# Reading a Nanobody Interface on a Mind Bomb SH3 Repeat Domain

The target is a Mind bomb SH3 repeat domain-containing protein; the sequence below may be just one domain of it. Mind bomb proteins are E3 ubiquitin ligases known for their role in Notch signalling.

Target sequence: MKRKNCVAGQCVQVKKKEQTNGWFQARYRGQFGIIKYLDDDGDVHVEFGDGSQDWGKPHELKKVQGDAS

The binder is a nanobody, a single antibody domain that grips mainly through its loops (CDRs).

Starting binder sequence: QVQLQESGGGLVQAGGSLRLSCATSTHISSLANVAWFRQAPGKEREFVAVLYVRFGLTDYANSVKNRFTISRDNAKNTVYLQMNSLKPEDTAVYYCAATYNKYAKTLIDGYDNWGQGTQVTVSS

Predicted complex (target, then binder):
């Protein structure tokens, strides 16, 4: 996913395959979440359906059409 | 270098509670993560709980979720692990660990500052 598209409220899916230079924990692979914010290190913070949060790089995420599921 | 010292371990009956303390030699706010790991006899050291300092978030191993709580006291430079509803399976040496690397998360290899450990023994 491109950095410019990483905006708060955007629904995303963590890519299922391990990504080079990726930081999202393995338990989140394939999971859906909502972008909270992009931090100063270029990490995208995502909240998942169970209320937990994680962060990683834009290239680890796919944009999902529509609102949060 | 961050110096870490655990305390509060001991012997407790199953169903009981203990609070572990980890005194840090620096302000907690200067760290990225402070975490608890544990090692039972004959087992690998495993993740227990983490405080993501900069983000105000916590995470827990599934085996301790809803029973253990990680917290902090900035004035005392101390991180706590409140352990409730203790089980014999919680018997281990508990280690405090810290890092300046926010990407360490729950991964043992991401932590380069360790305490000496404190023994927790839960009798049935």
């Amino acid at each position: 996913m491109k950095r410019k598209n990483c905006v708060a409220g955007q629904c995303v899916q963590v890519k299922k395959k391990e990504q080079t230079n990726g930081w999202f924990q393995a338990r989140y692979r394939g999971q859906f979440g909502i972008i909270k914010y992009l931090d100063d290190d270029g990490d995208v913070h995502v909240e998942f359906g169970d209320g937990s949060q994680d962060w990683g790089k834009p290239h680890e995420l796919k944009k999902v059409q529509g609102d949060a599921s | 270098q961050v110096q870490l010292q655990e305390s509060g371990g001991g012997l407790v009956q199953a169903g009981g509670s203990l609070r572990l303390s980890c005194a840090t030699s620096t302000h907690i706010s200067s760290l990225a993560n402070v975490a608890w790991f544990r090692q039972a006899p004959g087992k690998e050291r495993e993740f227990v709980a983490v405080l993501y300092v900069r983000f105000g978030l916590t995470d827990y191993a599934n085996s301790v979720k809803n029973r253990f709580t990680i917290s902090r006291d900035n004035a005392k430079n101390t991180v706590y692990l409140q352990m409730n509803s203790l089980k014999p399976e919680d018997t281990a040496v508990y280690y405090c660990a810290a890092t300046y690397n926010k990407y360490a998360k729950t991964l043992i290899d991401g932590y380069d500052n360790w305490g000496q450990g404190t023994q927790v023994t839960v009798s049935s």

Residues are numbered sequentially along each chain, not by an antibody scheme. Structures and outcomes alike are computed, not measured: a model predicts each complex and scores how an edit shifts binding.

The site on the target mixes two kinds of surface. W23 and W55 offer broad aromatic faces, while D39, D41, D43 and D54 make much of the rest acidic. R27 and K57 add isolated positive charges. The starting binder meets this site with CDR2 and CDR3. Each candidate below is compared with the reference, meaning the best design so far.

## 1. Y52S in CDR2

Problem: In the reference, the binder's Y52 packs against the target's W55. What does the edit Y52S do?

Solution: The candidate is predicted to bind worse, so the reference stays. S52 keeps only marginal contact with the target's W55. The likely reason is size: serine is small and has no aromatic ring to lay against a tryptophan.

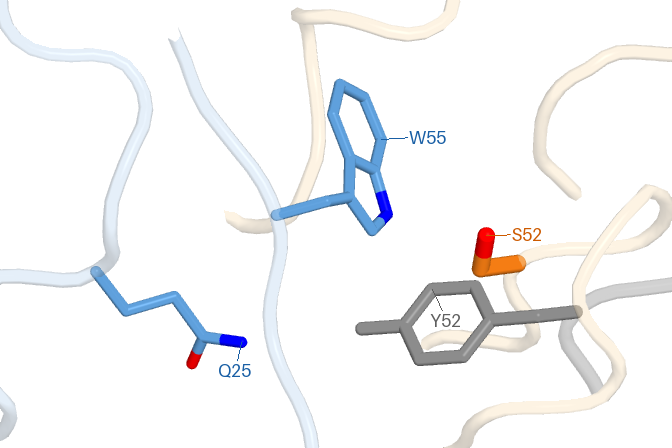
Close-up of Y52S with the target's Q25 and W55; the old side chain is gray, the new one orange and the target's residues blue. In every panel, a dashed line is a polar contact in that particular model; the description keeps to bonds found in a majority of the models.

## 2. Y103R in CDR3

Problem: The binder's Y103 packs on the target's W23, D43 and W55, and hydrogen-bonds to D43 and K57. How does Y103R compare?

Solution: It is inferior by the score, and the reference is unchanged. R103 still packs on the target's W23 and gains a salt bridge with D43, but its positive charge lies near the target's K57. That repulsion, together with the lost packing on W55, probably outweighs the new salt bridge.

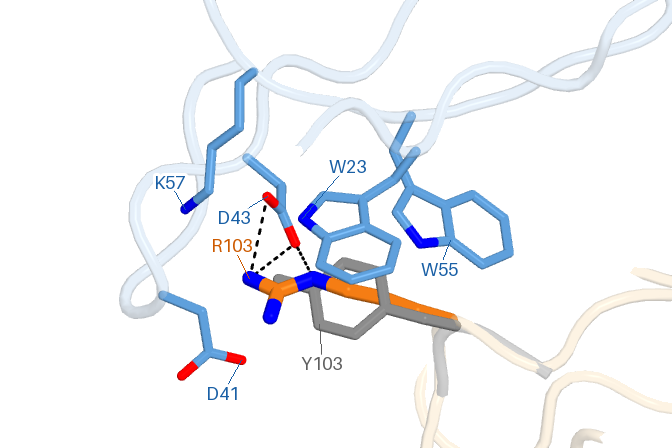
Close-up of Y103R with the target's W23, D41, D43, W55 and K57.

## 3. Y103F in CDR3

Problem: The same Y103, with its packing on the target's W23, D43 and W55 and its hydrogen bonds to D43 and K57, now meets a very conservative edit, Y103F. Does losing one hydroxyl matter?

Solution: The model predicts a large loss, and Y103 remains. It cannot place F103 with confidence, so there are no new contacts to read. Phenylalanine keeps the ring but cannot make the side-chain hydrogen bonds open to tyrosine, which may be the cost here.

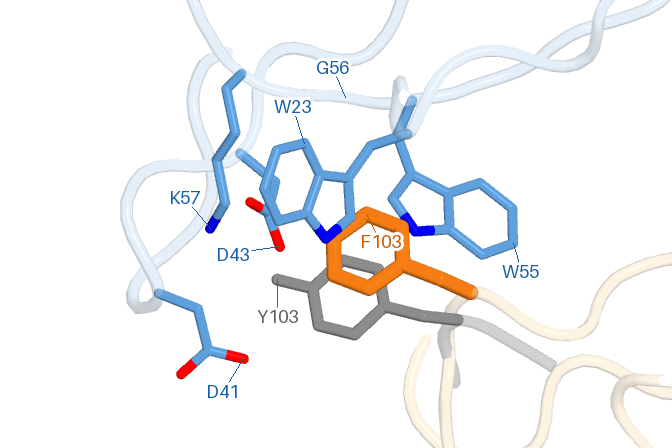
Close-up of Y103F with the target's W23, D41, D43, W55, G56 and K57.

## 4. K105H in CDR3

Problem: The binder's K105 hydrogen-bonds to the backbone of the target's W23 and W55, packs on Q25, D54 and W55, and forms a salt bridge with D54. Can histidine stand in, as K105H?

Solution: Predicted affinity is much lower, and the edit is not carried forward. No reliable placement emerges for H105. Histidine is shorter than lysine and often uncharged, so it is probably a poor replacement for a residue that reaches several partners and pairs with an acid.

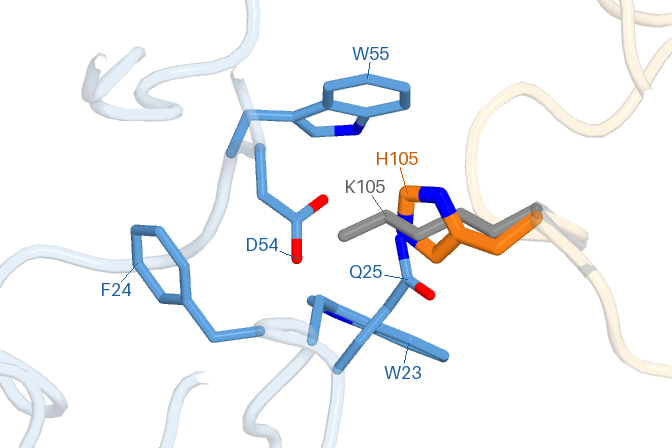
Close-up of K105H, laid onto the earlier design's pose, with the target's W23, F24, Q25, D54 and W55.

## 5. F55H in CDR2

Problem: The binder's F55 packs on the target's H45 and W55. What follows from F55H, which swaps one aromatic ring for a smaller, more polar one?

Solution: The edit is predicted to be deleterious, and F55 stays in the reference. H55 packs on the same two target residues, H45 and W55, so the listed contacts do not explain the loss.

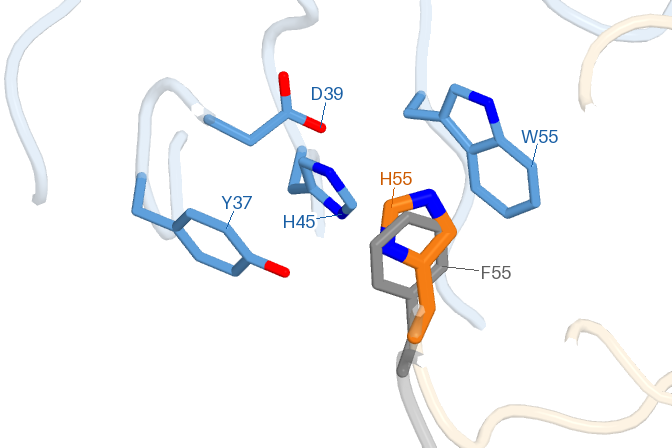
Close-up of F55H with the target's Y37, D39, H45 and W55.

## 6. Y103K in CDR3

Problem: Back at Y103, which packs on the target's W23, D43 and W55 and hydrogen-bonds to D43 and K57, the edit is Y103K. Does a flexible positive chain suit this spot?

Solution: The score falls heavily, and the reference holds. K103 has no dependable predicted position. Lysine lacks an aromatic ring to set against the target's tryptophans, which is a plausible part of the cost.

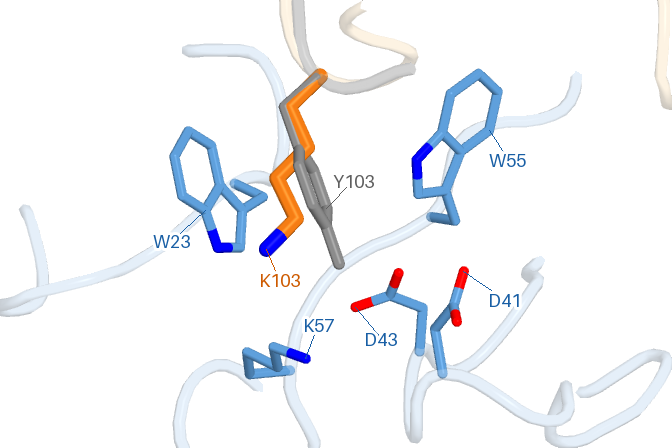
Close-up of Y103K with the target's W23, D41, D43, W55 and K57.

## 7. Y103D in CDR3

Problem: Y103 still has the same partners: packing on the target's W23, D43 and W55, and hydrogen bonds to D43 and K57. What if the side chain is negative, as in Y103D?

Solution: This candidate is far inferior by the score, and Y103 is kept. The model gives D103 no trustworthy placement. Aspartate is small, has no ring, and would bring negative charge towards the target's acidic D43, so a poor fit is unsurprising.

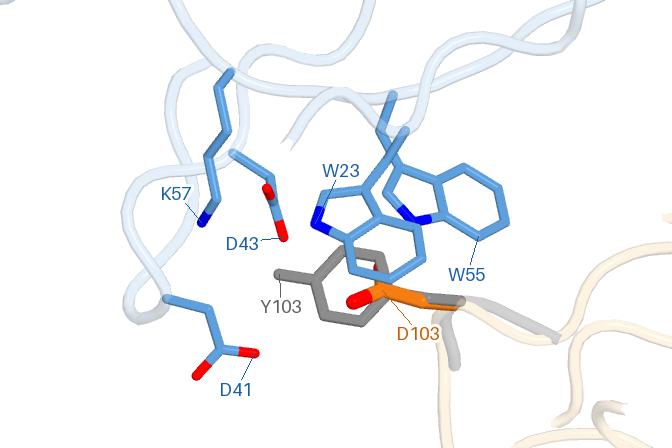
Close-up of Y103D, laid onto the earlier design's pose, with the target's W23, D41, D43, W55 and K57.

## 8. D59L in CDR2

Problem: The binder's D59 forms a salt bridge with the target's R27. What happens when D59L removes that charge pair?

Solution: The candidate is superior by the score, and D59L is carried forward into the new reference. L59 packs on the target's R27 instead, and the binder's Y52 gains a hydrogen bond to the target's Q25. Nonpolar packing along the arginine's carbon chain may be worth more here than an exposed salt bridge.

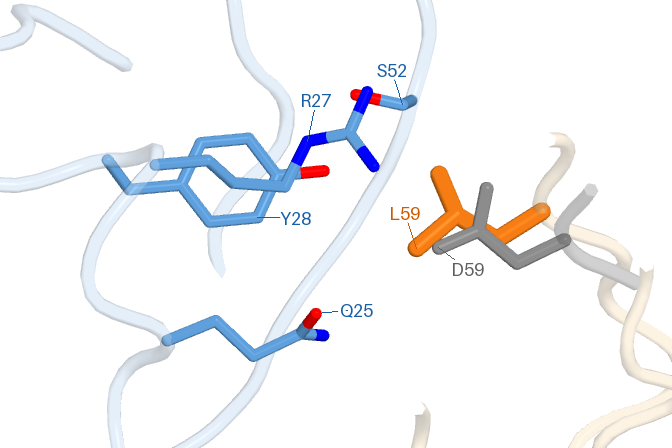
Close-up of D59L with the target's Q25, R27, Y28 and S52.

## 9. F55Y in CDR2

Problem: In the updated reference, the binder's F55 packs on the target's H45 and W55. The edit F55Y adds a hydroxyl to the ring. Does it help or hurt?

Solution: It is predicted to be beneficial, so F55Y joins D59L in the reference. Y55 keeps its packing on the target's H45 and W55 and adds a hydrogen bond to D39. The likely benefit is a polar partner gained without giving up the aromatic contact.

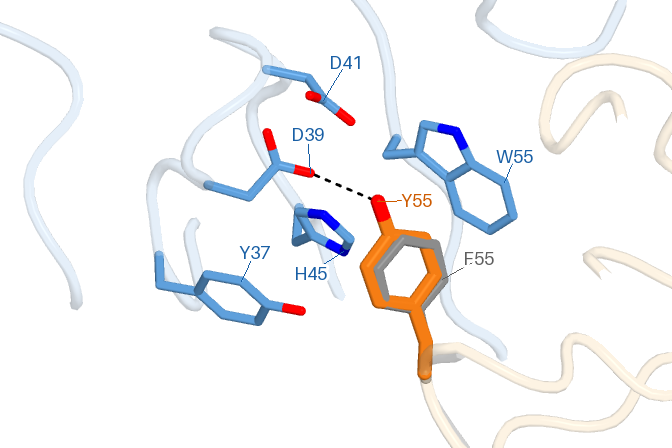
Close-up of F55Y with the target's Y37, D39, D41, H45 and W55.

## 10. Y55W in CDR2

Problem: The binder's Y55 now hydrogen-bonds to the target's D39 and packs on H45 and W55. Would the larger ring of Y55W do as well?

Solution: A large predicted loss follows, and Y55 stays. W55 on the binder still packs on the target's H45 and W55, but the hydrogen bond to D39 is gone. That loss, and perhaps the extra bulk, may account for the drop.

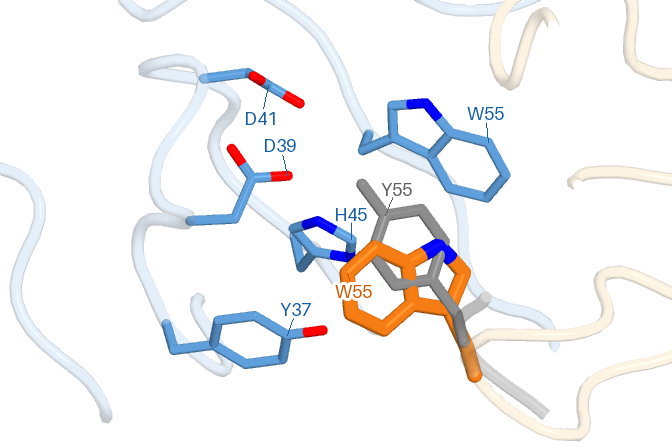
Close-up of Y55W with the target's Y37, D39, D41, H45 and W55.

## 11. T106D in CDR3

Problem: The binder's T106 hydrogen-bonds to the target's Q25. How does T106D fare?

Solution: It is predicted to bind much worse, and the reference does not change. D106 has only a slight contact with the target's Q25, and the hydrogen bond is lost. Added negative charge is also likely to be unwelcome near such an acidic surface.

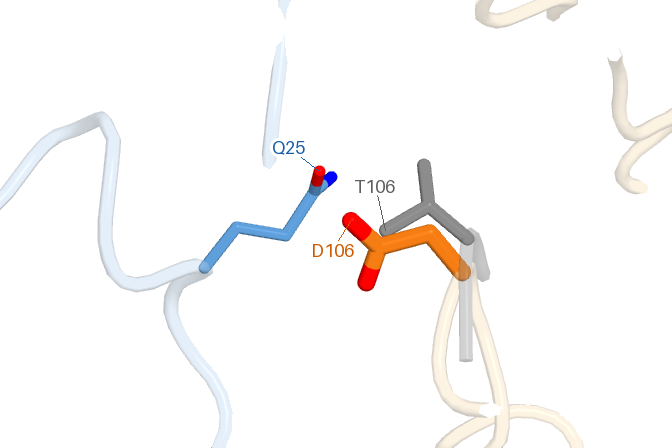
Close-up of T106D with the target's Q25.

## 12. L59N in CDR2

Problem: The binder's L59 packs on the target's R27. Can L59N, polar but uncharged, do better?

Solution: Predicted affinity is lower, and L59 is retained. N59 hydrogen-bonds to the target's R27, while the binder's Y52 loses its hydrogen bond to Q25. As with the earlier aspartate, a polar link to R27 seems to be worth less than leucine's nonpolar packing.

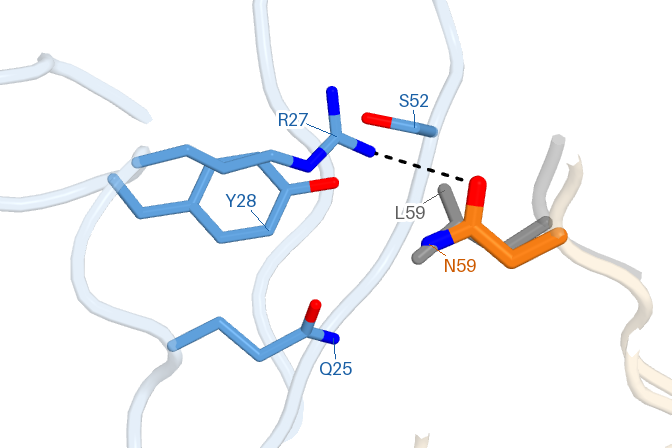
Close-up of L59N with the target's Q25, R27, Y28 and S52.

## 13. L57A in CDR2

Problem: The binder's L57 packs on the target's Q53. What does trimming it to alanine, L57A, cost?

Solution: The model predicts a severe loss, so L57 remains. A57 makes no lasting contact with the target. Two other links also vanish: the binder's Y52 to the target's Q25, and the binder's K65 to the target's D50. Alanine is probably too small to fill leucine's place.

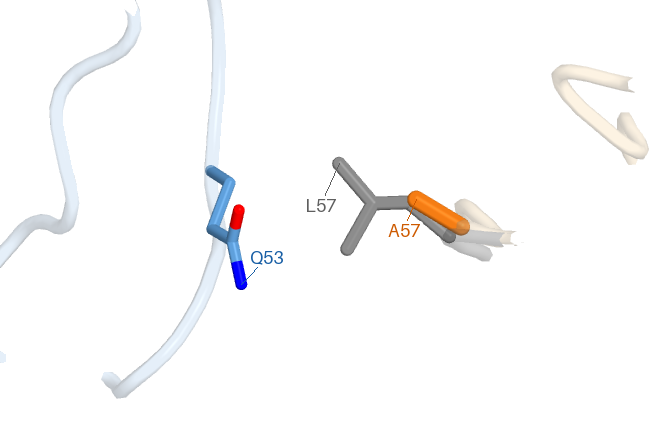
Close-up of L57A with the target's Q53.

## 14. R54Q in CDR2

Problem: The binder's R54 forms a salt bridge with the target's D41. Is the charge needed, or will the neutral R54Q serve?

Solution: The edit is predicted to be deleterious, and R54 stays. Q54 finds no stable partner on the target. Glutamine has no charge, so it cannot replace the salt bridge to D41, which is the probable cause.

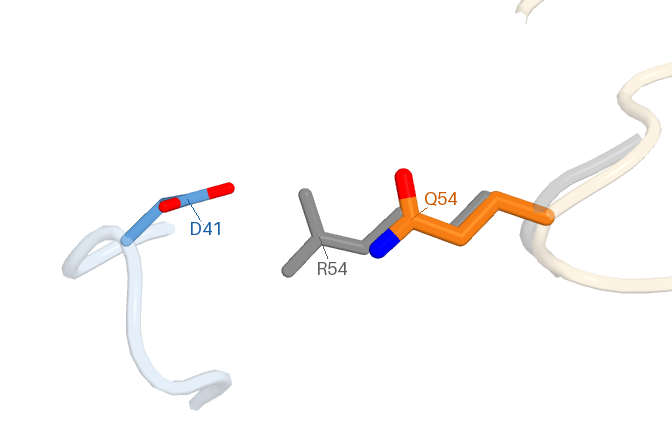
Close-up of R54Q with the target's D41.

## 15. Y103H in CDR3

Problem: In the current reference, the binder's Y103 packs on the target's W23, D43 and W55 and hydrogen-bonds to D43. Where does Y103H land?

Solution: It is predicted to be neutral, scoring about level with the reference, which is kept. H103 packs on the target's W23 and hydrogen-bonds to W55, while the binder's K102 loses its packing on D41. Histidine is both aromatic and polar, which may be why it is tolerated.

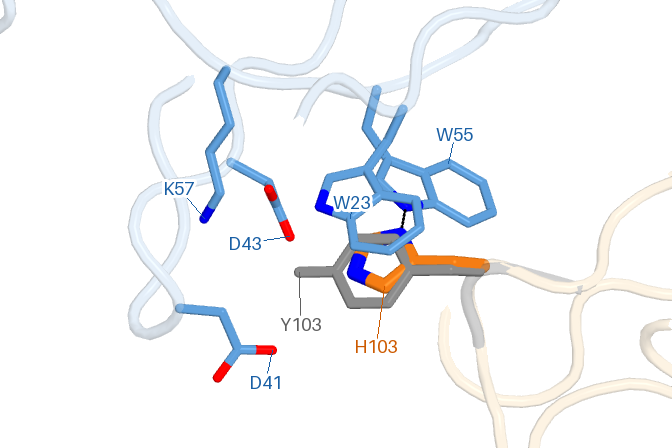
Close-up of Y103H with the target's W23, D41, D43, W55 and K57.

## 16. L59D in CDR2

Problem: L59, packed on the target's R27, meets L59D, which restores the starting residue alongside Y55. Does aspartate fit now?

Solution: The candidate is inferior by the score, and L59 stays. D59 regains the salt bridge with the target's R27 and hydrogen-bonds to Q25. Elsewhere, the binder's K65 loses its salt bridge with D50, and T106 its hydrogen bond to Q25. Those losses may offset the new polar contacts.

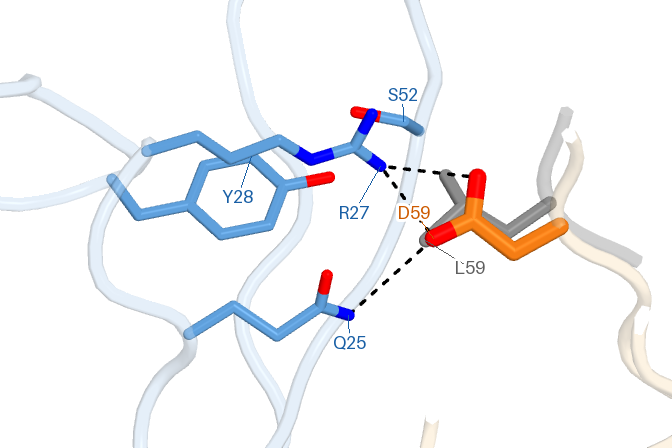
Close-up of L59D with the target's Q25, R27, Y28 and S52.

## The best design

The overall best is the starting nanobody with D59L and F55Y. It is predicted to bind better than the start, and confidence in its modelled interface is moderate.

Best binder sequence: QVQLQESGGGLVQAGGSLRLSCATSTHISSLANVAWFRQAPGKEREFVAVLYVRYGLTLYANSVKNRFTISRDNAKNTVYLQMNSLKPEDTAVYYCAATYNKYAKTLIDGYDNWGQGTQVTVSS

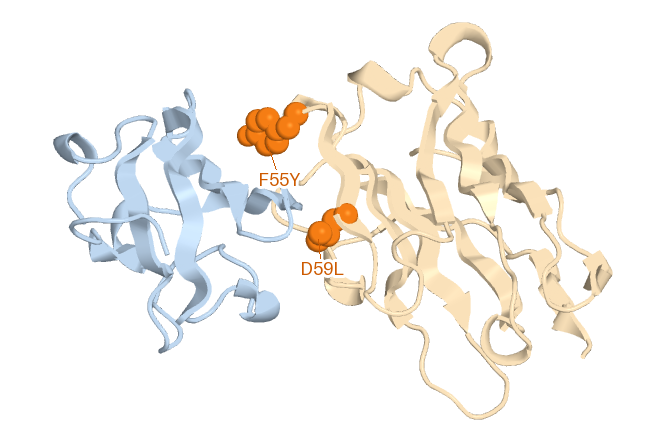
The whole final complex, with the target pale blue, the binder pale orange and the side chains that differ from the start shown as orange spheres.

## What this target wants from a binder

The predictions favor aromatic side chains that also carry a polar group beside the target's tryptophans. At position 55, tyrosine scores above phenylalanine, histidine and tryptophan. At 103, tyrosine and histidine score about level, while phenylalanine, arginine, lysine and aspartate all fall behind. At 52, tyrosine is favored over serine, the only alternative tried.

Facing the target's acidic patch, they favor positive charge in the right places: R54 opposite D41, and K105 opposite D54. K102 is modelled in salt bridges with D39, D41 and D43, but no edit tests it. Positive charge is not a universal answer, as lysine and arginine at 103 show.

Nonpolar contact matters at the edge. Leucine at 59, against the target's R27, outscores both aspartate and asparagine, and L57 is strongly favored over alanine. Threonine is likewise favored over aspartate at 106.

What to avoid, then, is trimming the side chains that pack, adding negative charge at 103 or 106, and assuming that a new salt bridge or hydrogen bond must improve predicted binding. Most positions saw only one or two replacements, so these are leanings to test at the bench, not settled rules.